Substitutions in a nanobody against an Hpt domain-containing protein

The target is an Hpt domain-containing protein from Eubacteriales: MDQDVFLQQLAKAGVNTEQAIGRFMGNTALFLRFMQRLPEALRFAEIRKALGEQDDENFYMLVHTLKGTAANLAAEELAECAQAILVEYRTSGFKHMHKLDSLLRETELESERLSKVLRNLDGVAENG

The starting nanobody, numbered sequentially along its chain, is: EVQLVESGGGLVQAGGSLRLSCVASGITSRRPIMAWYRQPPGNERDWVATILRRGTVNADSVKGRFTVSRDNAKNTLYLQMNSLEPEDTATYYCWDQRNEIWGQGTLVTVSS

Here is the predicted structure of the unmutated complex.
């Protein structure tokens, strides 16, 4: 796949590709390798478990890590979704479980949109 | 700089409807997460509804009666309020999550 086309697809999926490549000193290949591993780093199953158990310590830490990971790769829309969860948790804890569930679902959908783009690149890499 | 201006408040009879608007300027996010809150007289500010990128979520107290929506071309957030009750009397505020900025509010009074 042409790198420019792939970068355009990432931008459509909510990634600030110019900022991300700048952070990687112009090394687009290195940025893309980190992007390919992003879905594994998000740990949604553990976040869902922590939400269901109302686990104060792990829930905050996992979502905060998700936000930081997304922000480091300039996945700005994904990071904003995670931030919304953190703001709600900071303000109300687990008081509004339906709101937290909806915010987490929005974050999962954003991640799924990004993951669809990454599977095209991953398929190319896996042929090696 | 982000600014939020609410409008559309007023006096309405119980059972009636009202639509609030929040015009936003200076927002740089493509689909910002925004919300409506309300402050009843003498009470704390309560969450009402939030608009996400792909959906909305409402507080239980207004579920089924209030609908939040957005017109991105006009940078405007709406709150459609139906089946209004006197308990809905409050100053309604628009809120932008990214910048954590509030509008000035618009008063809704629901008479019995």
């Amino acid at each position: 796949m042409d790198q420019d086309v792939f970068l355009q697809q990432l931008a459509k999926a909510g990634v600030n590709t110019e900022q991300a490549i700048g952070r990687f000193m112009g090394n687009t290949a290195l940025f893309l390798r980190f992007m390919q591993r992003l879905p594994e780093a998000l740990r949604f199953a553990e976040i869902r478990k922590a939400l269901g158990e109302q686990d104060d310590e792990n829930f905050y830490m996992l979502v905060h890590t998700l936000k930081g990971t997304a922000a480091n790769l300039a996945a700005e829309e994904l990071a904003e979704c995670a931030q919304a969860i953190l703001v709600e948790y900071r303000t109300s804890g687990f008081k509004h479980m339906h709101k937290l569930d909806s915010l987490l679902r929005e974050t999962e959908l954003e991640s799924e949109r990004l993951s669809k783009v990454l599977r095209n690149l991953d398929g190319v890499a896996e042929n090696g | 700089e982000v600014q939020l201006v609410e409008s559309g408040g007023g006096l309405v009879q119980a059972g009636g409807s009202l639509r609030l608007s929040c015009v936003a300027s200076g927002i740089t996010s493509r689909r910002p997460i925004m919300a409506w809150y309300r402050q009843p007289p003498g009470n704390e500010r309560d969450w009402v509804a939030t608009i996400l990128r792909r959906g909305t979520v409402n507080a239980d107290s207004v579920k089924g009666r209030f609908t939040v929506s957005r017109d991105n071309a006009k940078n405007t957030l709406y709150l459609q309020m139906n089946s209004l009750e006197p308990e809905d009397t409050a100053t309604y505020y628009c809120w932008d999550q990214r910048n954590e900025i509030w509008g000035q509010g618009t008063l809704v009074t629901v008479s019995s």

All structures and effects described here come from computation, and none was measured by experiment.

1. The first step is V57T, in the nanobody's CDR2, where valine rests against the target's K99 and S102. Is any binding penalty predicted? Yes, a large one, and the starting design remains the parent sequence. Threonine is similar in size but more polar. The variant has no reliable modelled pose, so contacts cannot explain the drop.

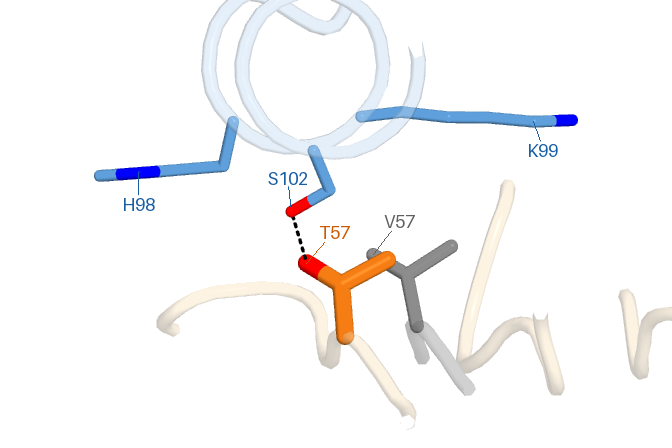
V57T is shown near the target's H98, K99 and S102, with the old side chain gray, the new one orange and target residues blue. In every panel, a dashed line is a polar contact in that particular model; the text goes by what most predictions agree on, which may be fewer bonds.

2. R54F replaces a CDR2 arginine that lies against the target's E106 and L109 and forms a salt bridge with E110, close to the positive R113. Is the variant predicted to bind less well than the parent sequence? No, it is predicted to bind better, and R54F is carried forward. Phenylalanine keeps the backbone hydrogen bond to E106. Relief of repulsion from R113 may outweigh losing the salt bridges to E110 and, from binder R30, to E77.

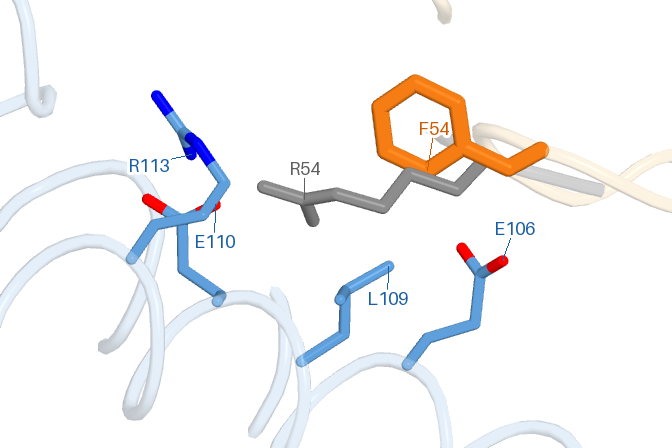
R54F is shown with the target's E106, L109, E110 and R113.

3. L52M/Q97N changes a CDR2 leucine touching the target's L103 and E106, and a CDR3 glutamine touching A84 and V87. Should this variant bind worse? No, it should bind better, and both substitutions are kept. M52 also reaches target S102, N97 hydrogen-bonds to the backbone of E80, and binder I33 settles against E80 and A84. These gains may outweigh contacts lost at K95 and K99, though neither substitution can be credited alone.

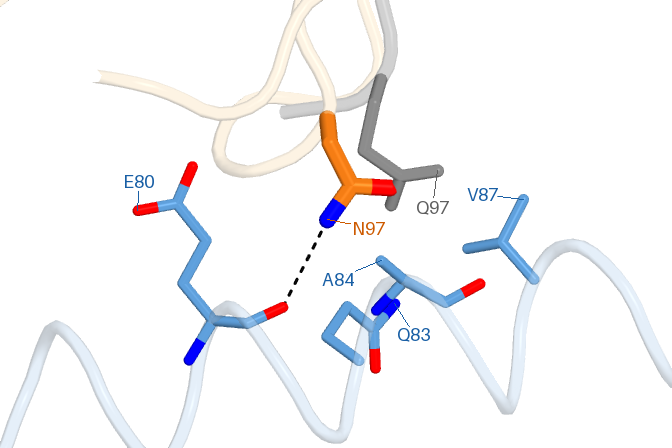
Q97N is shown with the target's E80, Q83, A84 and V87.

4. S29P/I33T alters CDR1, where serine only grazes the target's E80, while isoleucine sits against E80, C81 and A84 and hydrogen-bonds to E80 through its backbone. Would the pair hurt binding? Yes, it is predicted to hurt, and it is dropped. Neither new residue holds a lasting contact. Losing isoleucine's nonpolar packing is a plausible cause, although proline may also disturb the loop.

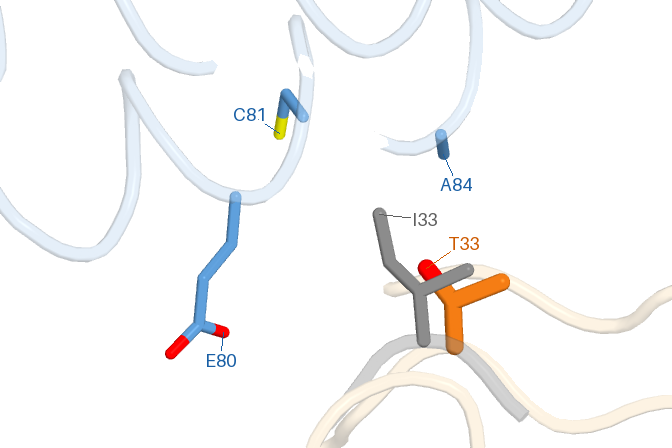
I33T is shown with the target's E80, C81 and A84.

5. I33T/M52L changes that same isoleucine along with the methionine lying on the target's S102, L103 and E106. Is there a predicted penalty? Yes, a large one, so the parent sequence stands. L52 touches the same residues as methionine, but T33 only brushes E80 and A84, and binder F54 loses its packing against L109 and E110. Suspicion again falls on threonine, without clearing leucine.

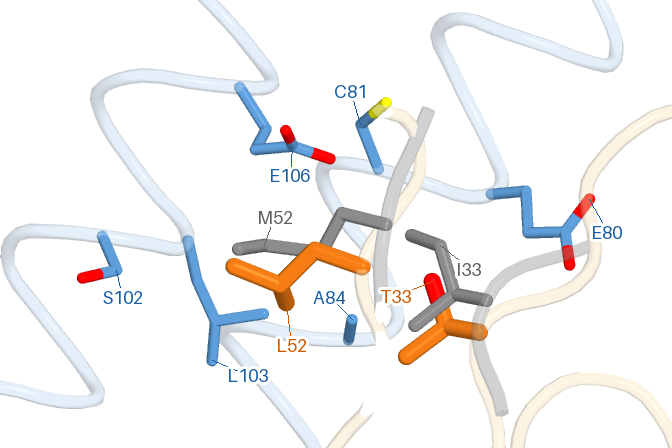
M52L and I33T are shown with the target's E80, C81, A84, S102, L103 and E106.

6. G55S adds a side chain to a CDR2 position that scarcely meets the target's E106. Does the variant bind less well in the model? No, about as well, and the parent sequence is unchanged. Serine hydrogen-bonds to E106 and binder F54 reaches R113, while binder N58 loses its backbone hydrogen bond to H98. The gains and the loss may simply cancel.

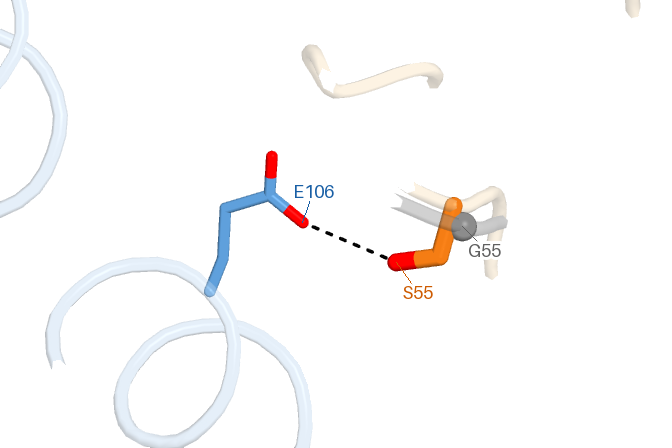
G55S is shown beside the target's E106.

7. R53D reverses the charge of a CDR2 arginine that pairs with the target's E77, hydrogen-bonds to E106 through its backbone and lies near R113. Should we expect worse binding? Yes, far worse, and arginine stays. The nanobody adopts a different pose, with D53 in only faint contact with target T69 and N72. The glutamates around the original site probably repel aspartate, despite the nearby R113.

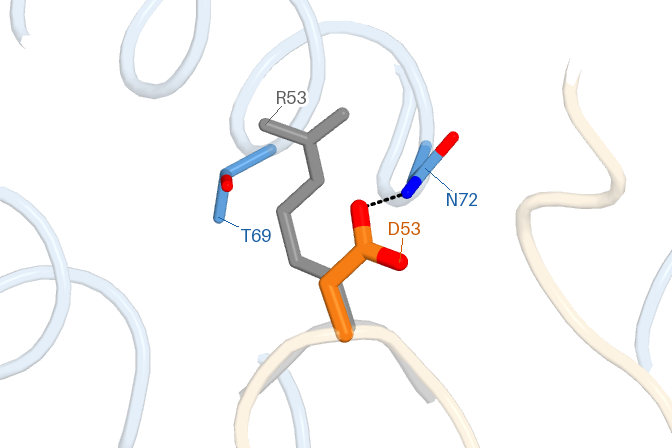
R53D is shown with the target's T69 and N72, with the old binder laid onto the new pose.

8. I33Y/R53P replaces both the isoleucine on the target's E80, C81 and A84 and the arginine paired with E77. Would this weaken binding? Yes, the prediction is weaker, and neither is kept. Tyrosine extends the packing to target L103 and E106, but proline hardly engages E106 or E110. Binder R31 forms salt bridges with E77 and E110, apparently without making up for R53, though tyrosine's bulk could also contribute.

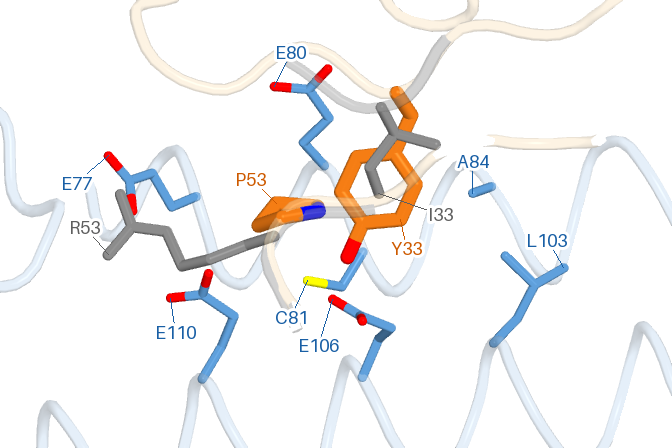
I33Y and R53P are shown with the target's E77, E80, C81, A84, L103, E106 and E110.

9. N58E/N97Q changes two asparagines: N58 hydrogen-bonds through its backbone to the target's H98, while N97 bonds to the backbone of E80 and touches A84. Does the model show a penalty? Yes, and the parent sequence is retained. E58 preserves its bond, but Q97 loses the one to E80, and binder I33 loses its hold on A84 and its bond to E80. Glutamine may be too long here, although the new charge at 58 could matter too.

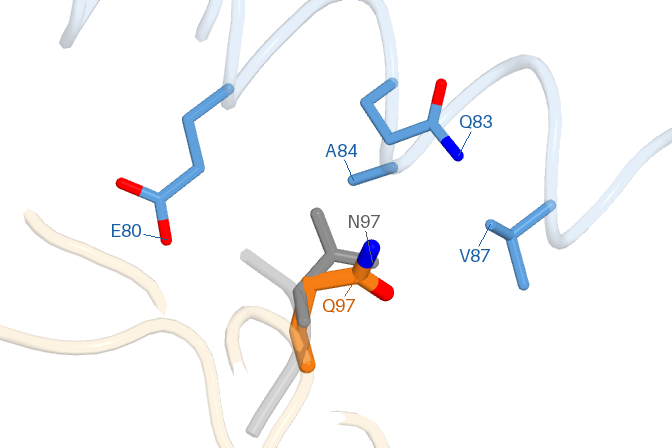
N97Q is shown with the target's E80, Q83, A84 and V87.

10. F54W/N97Y enlarges the ring lying on the target's E106, L109 and E110, and replaces the asparagine bonded to E80. Is the variant expected to bind less well? Yes, less well, so it is set aside. W54 trades target E110 for R113. Y97 touches A84 and V87 and hydrogen-bonds to E88 and K99, but both it and binder I33 lose their bonds to E80. The new contacts seem a poor exchange, though the two substitutions' effects cannot be separated.

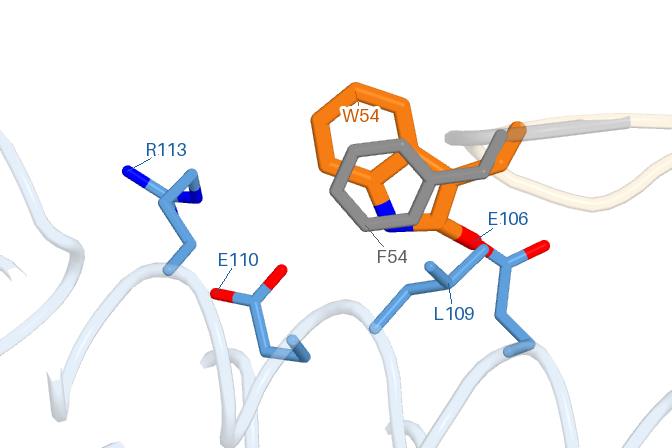
F54W is shown with the target's E106, L109, E110 and R113.

11. N97F alone replaces the asparagine that touches the target's A84 and bonds to the E80 backbone. Should this variant bind worse than the parent sequence? Yes, it should bind much worse, and N97 stays. The ring spreads over target E80, Q83, A84 and V87, but the pose shifts and binder I33 and R98 lose contacts. Phenylalanine cannot make asparagine's side-chain hydrogen bond, and its bulk probably displaces its neighbours.

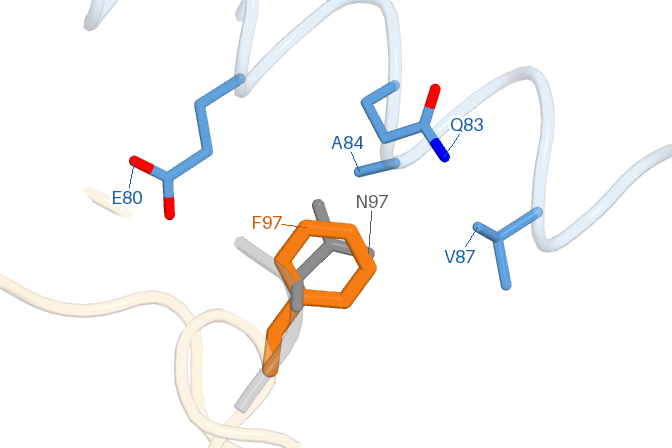
N97F is shown with the target's E80, Q83, A84 and V87.

12. V57Q puts a longer, polar side chain in place of the valine resting on the target's S102. Would it hurt binding? Yes, it is predicted to hurt badly, and it is discarded. Glutamine hydrogen-bonds to S102, and both it and binder T50 engage K99. However, binder F54 loses contact with E110 and N58 loses its bond to H98, suggesting that the extra length unsettles CDR2.

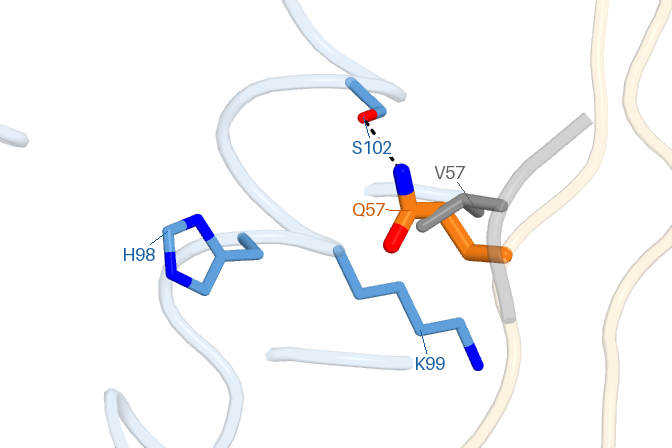
V57Q is shown with the target's H98, K99 and S102.

13. R30P/E100Q removes two charges. In CDR1, R30 pairs with the target's E77 but sits near R113, and in CDR3, E100 pairs with R90 and hydrogen-bonds to Q83. Is a penalty predicted? No, a gain, and this variant becomes the parent sequence. P30 makes no lasting contact, Q100 only skims Q83 and V87, and binder I33 lets go of E80. Contacts do not explain the gain, though less repulsion from R113 or a stiffer loop might contribute.

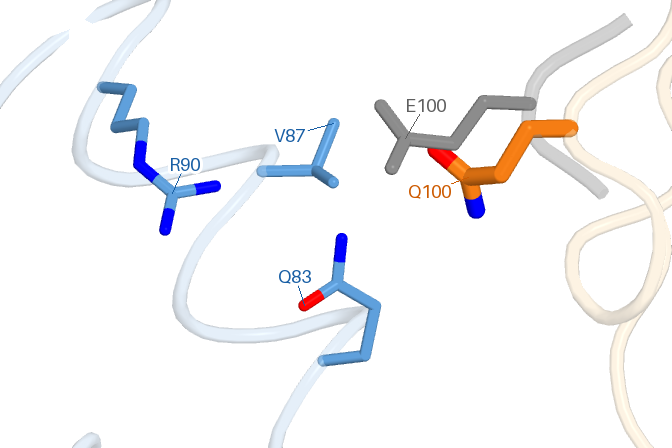
E100Q is shown with the target's Q83, V87 and R90.

14. N97W/R98W changes adjacent CDR3 residues, the asparagine bonded to the target's E80 backbone and the arginine paired with that residue's side chain. Is binding predicted to be weaker? Yes, far weaker, and the parent sequence holds. No dependable pose emerges. The tryptophans may be too bulky and they remove the charge pairing, but the cause remains uncertain.

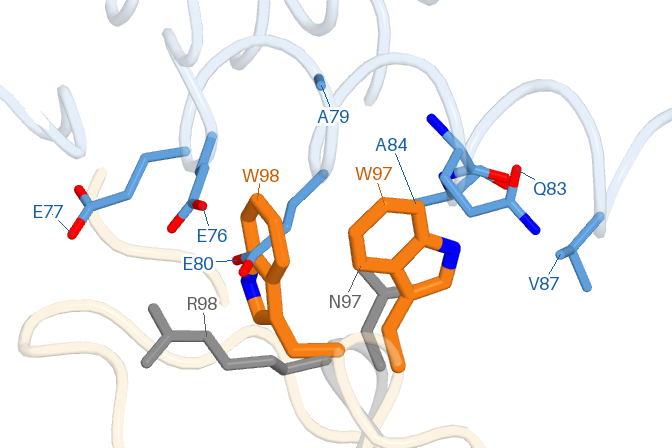
N97W and R98W are shown near the target's E80, Q83, A84 and V87, with the variant laid onto the earlier design's pose.

15. V57T now comes up in the current parent sequence, where valine touches the target's H98, K99 and S102. Should this variant bind worse? No, it should bind about the same, and valine is retained. Threonine touches only S102. The contrast with step 1 suggests that the rest of the interface now holds the pose well enough to tolerate it, so a substitution's effect can depend on its background.

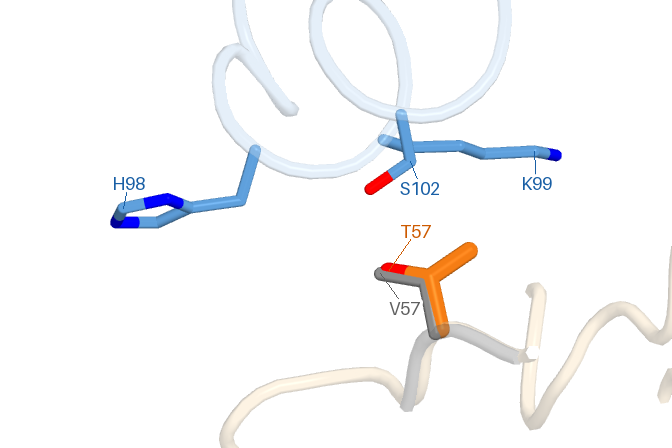
V57T is shown with the target's H98, K99 and S102.

16. F54L/R98Y replaces the ring on the target's E106 and L109 and the arginine paired with E80. Would this hurt binding? Yes, the model says it would, and neither is kept. L54 touches target R105 and L109 and keeps its backbone bond to E106. Y98 rests on E80 and hydrogen-bonds to E76, but cannot form a salt bridge. Losing that bridge, the ring at 54, or both could explain the result.

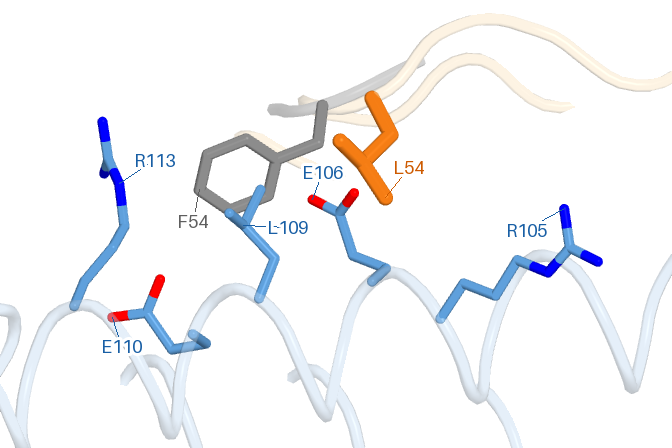
F54L is shown with the target's R105, E106, L109, E110 and R113.

The best design comes from step 13, carries R30P/L52M/R54F/Q97N/E100Q and is predicted, with a confidently modelled interface, to bind far better than the starting nanobody: EVQLVESGGGLVQAGGSLRLSCVASGITSPRPIMAWYRQPPGNERDWVATIMRFGTVNADSVKGRFTVSRDNAKNTLYLQMNSLEPEDTATYYCWDNRNQIWGQGTLVTVSS

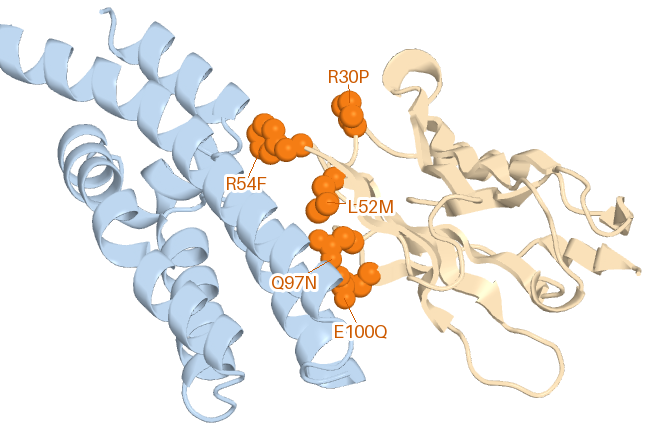
The final complex is shown with the target pale blue, the binder pale orange and side chains that differ from the start as orange spheres.

On this helical, glutamate-rich face of the target, the predictions favor well-placed positive charge surrounded by close nonpolar packing. Binder R53 pairs with target E77 and E110, and R98 pairs with E80. At 54, beside L109 and near R113, phenylalanine is preferred to arginine, and the backbones of both 53 and 54 hydrogen-bond to E106. A short, polar asparagine suits 97, where it reaches the E80 backbone.

The favored packing comes from binder I33 on target C81 and A84, M52 on S102, L103 and E106, and a compact V57 on H98, K99 and S102. Framework W47 also rests on H98 and K99, and the N58 backbone bonds to H98. The salt bridges from 30 and 100 appear dispensable.

The predictions argue most clearly against a negative charge at 53, a bulky ring at 97 and glutamine at 57. Variants that replace I33, F54 or R98 also fare worse, though each carries another substitution. Extra contacts are no guarantee of better predicted binding, especially when they come at the expense of neighbouring residues.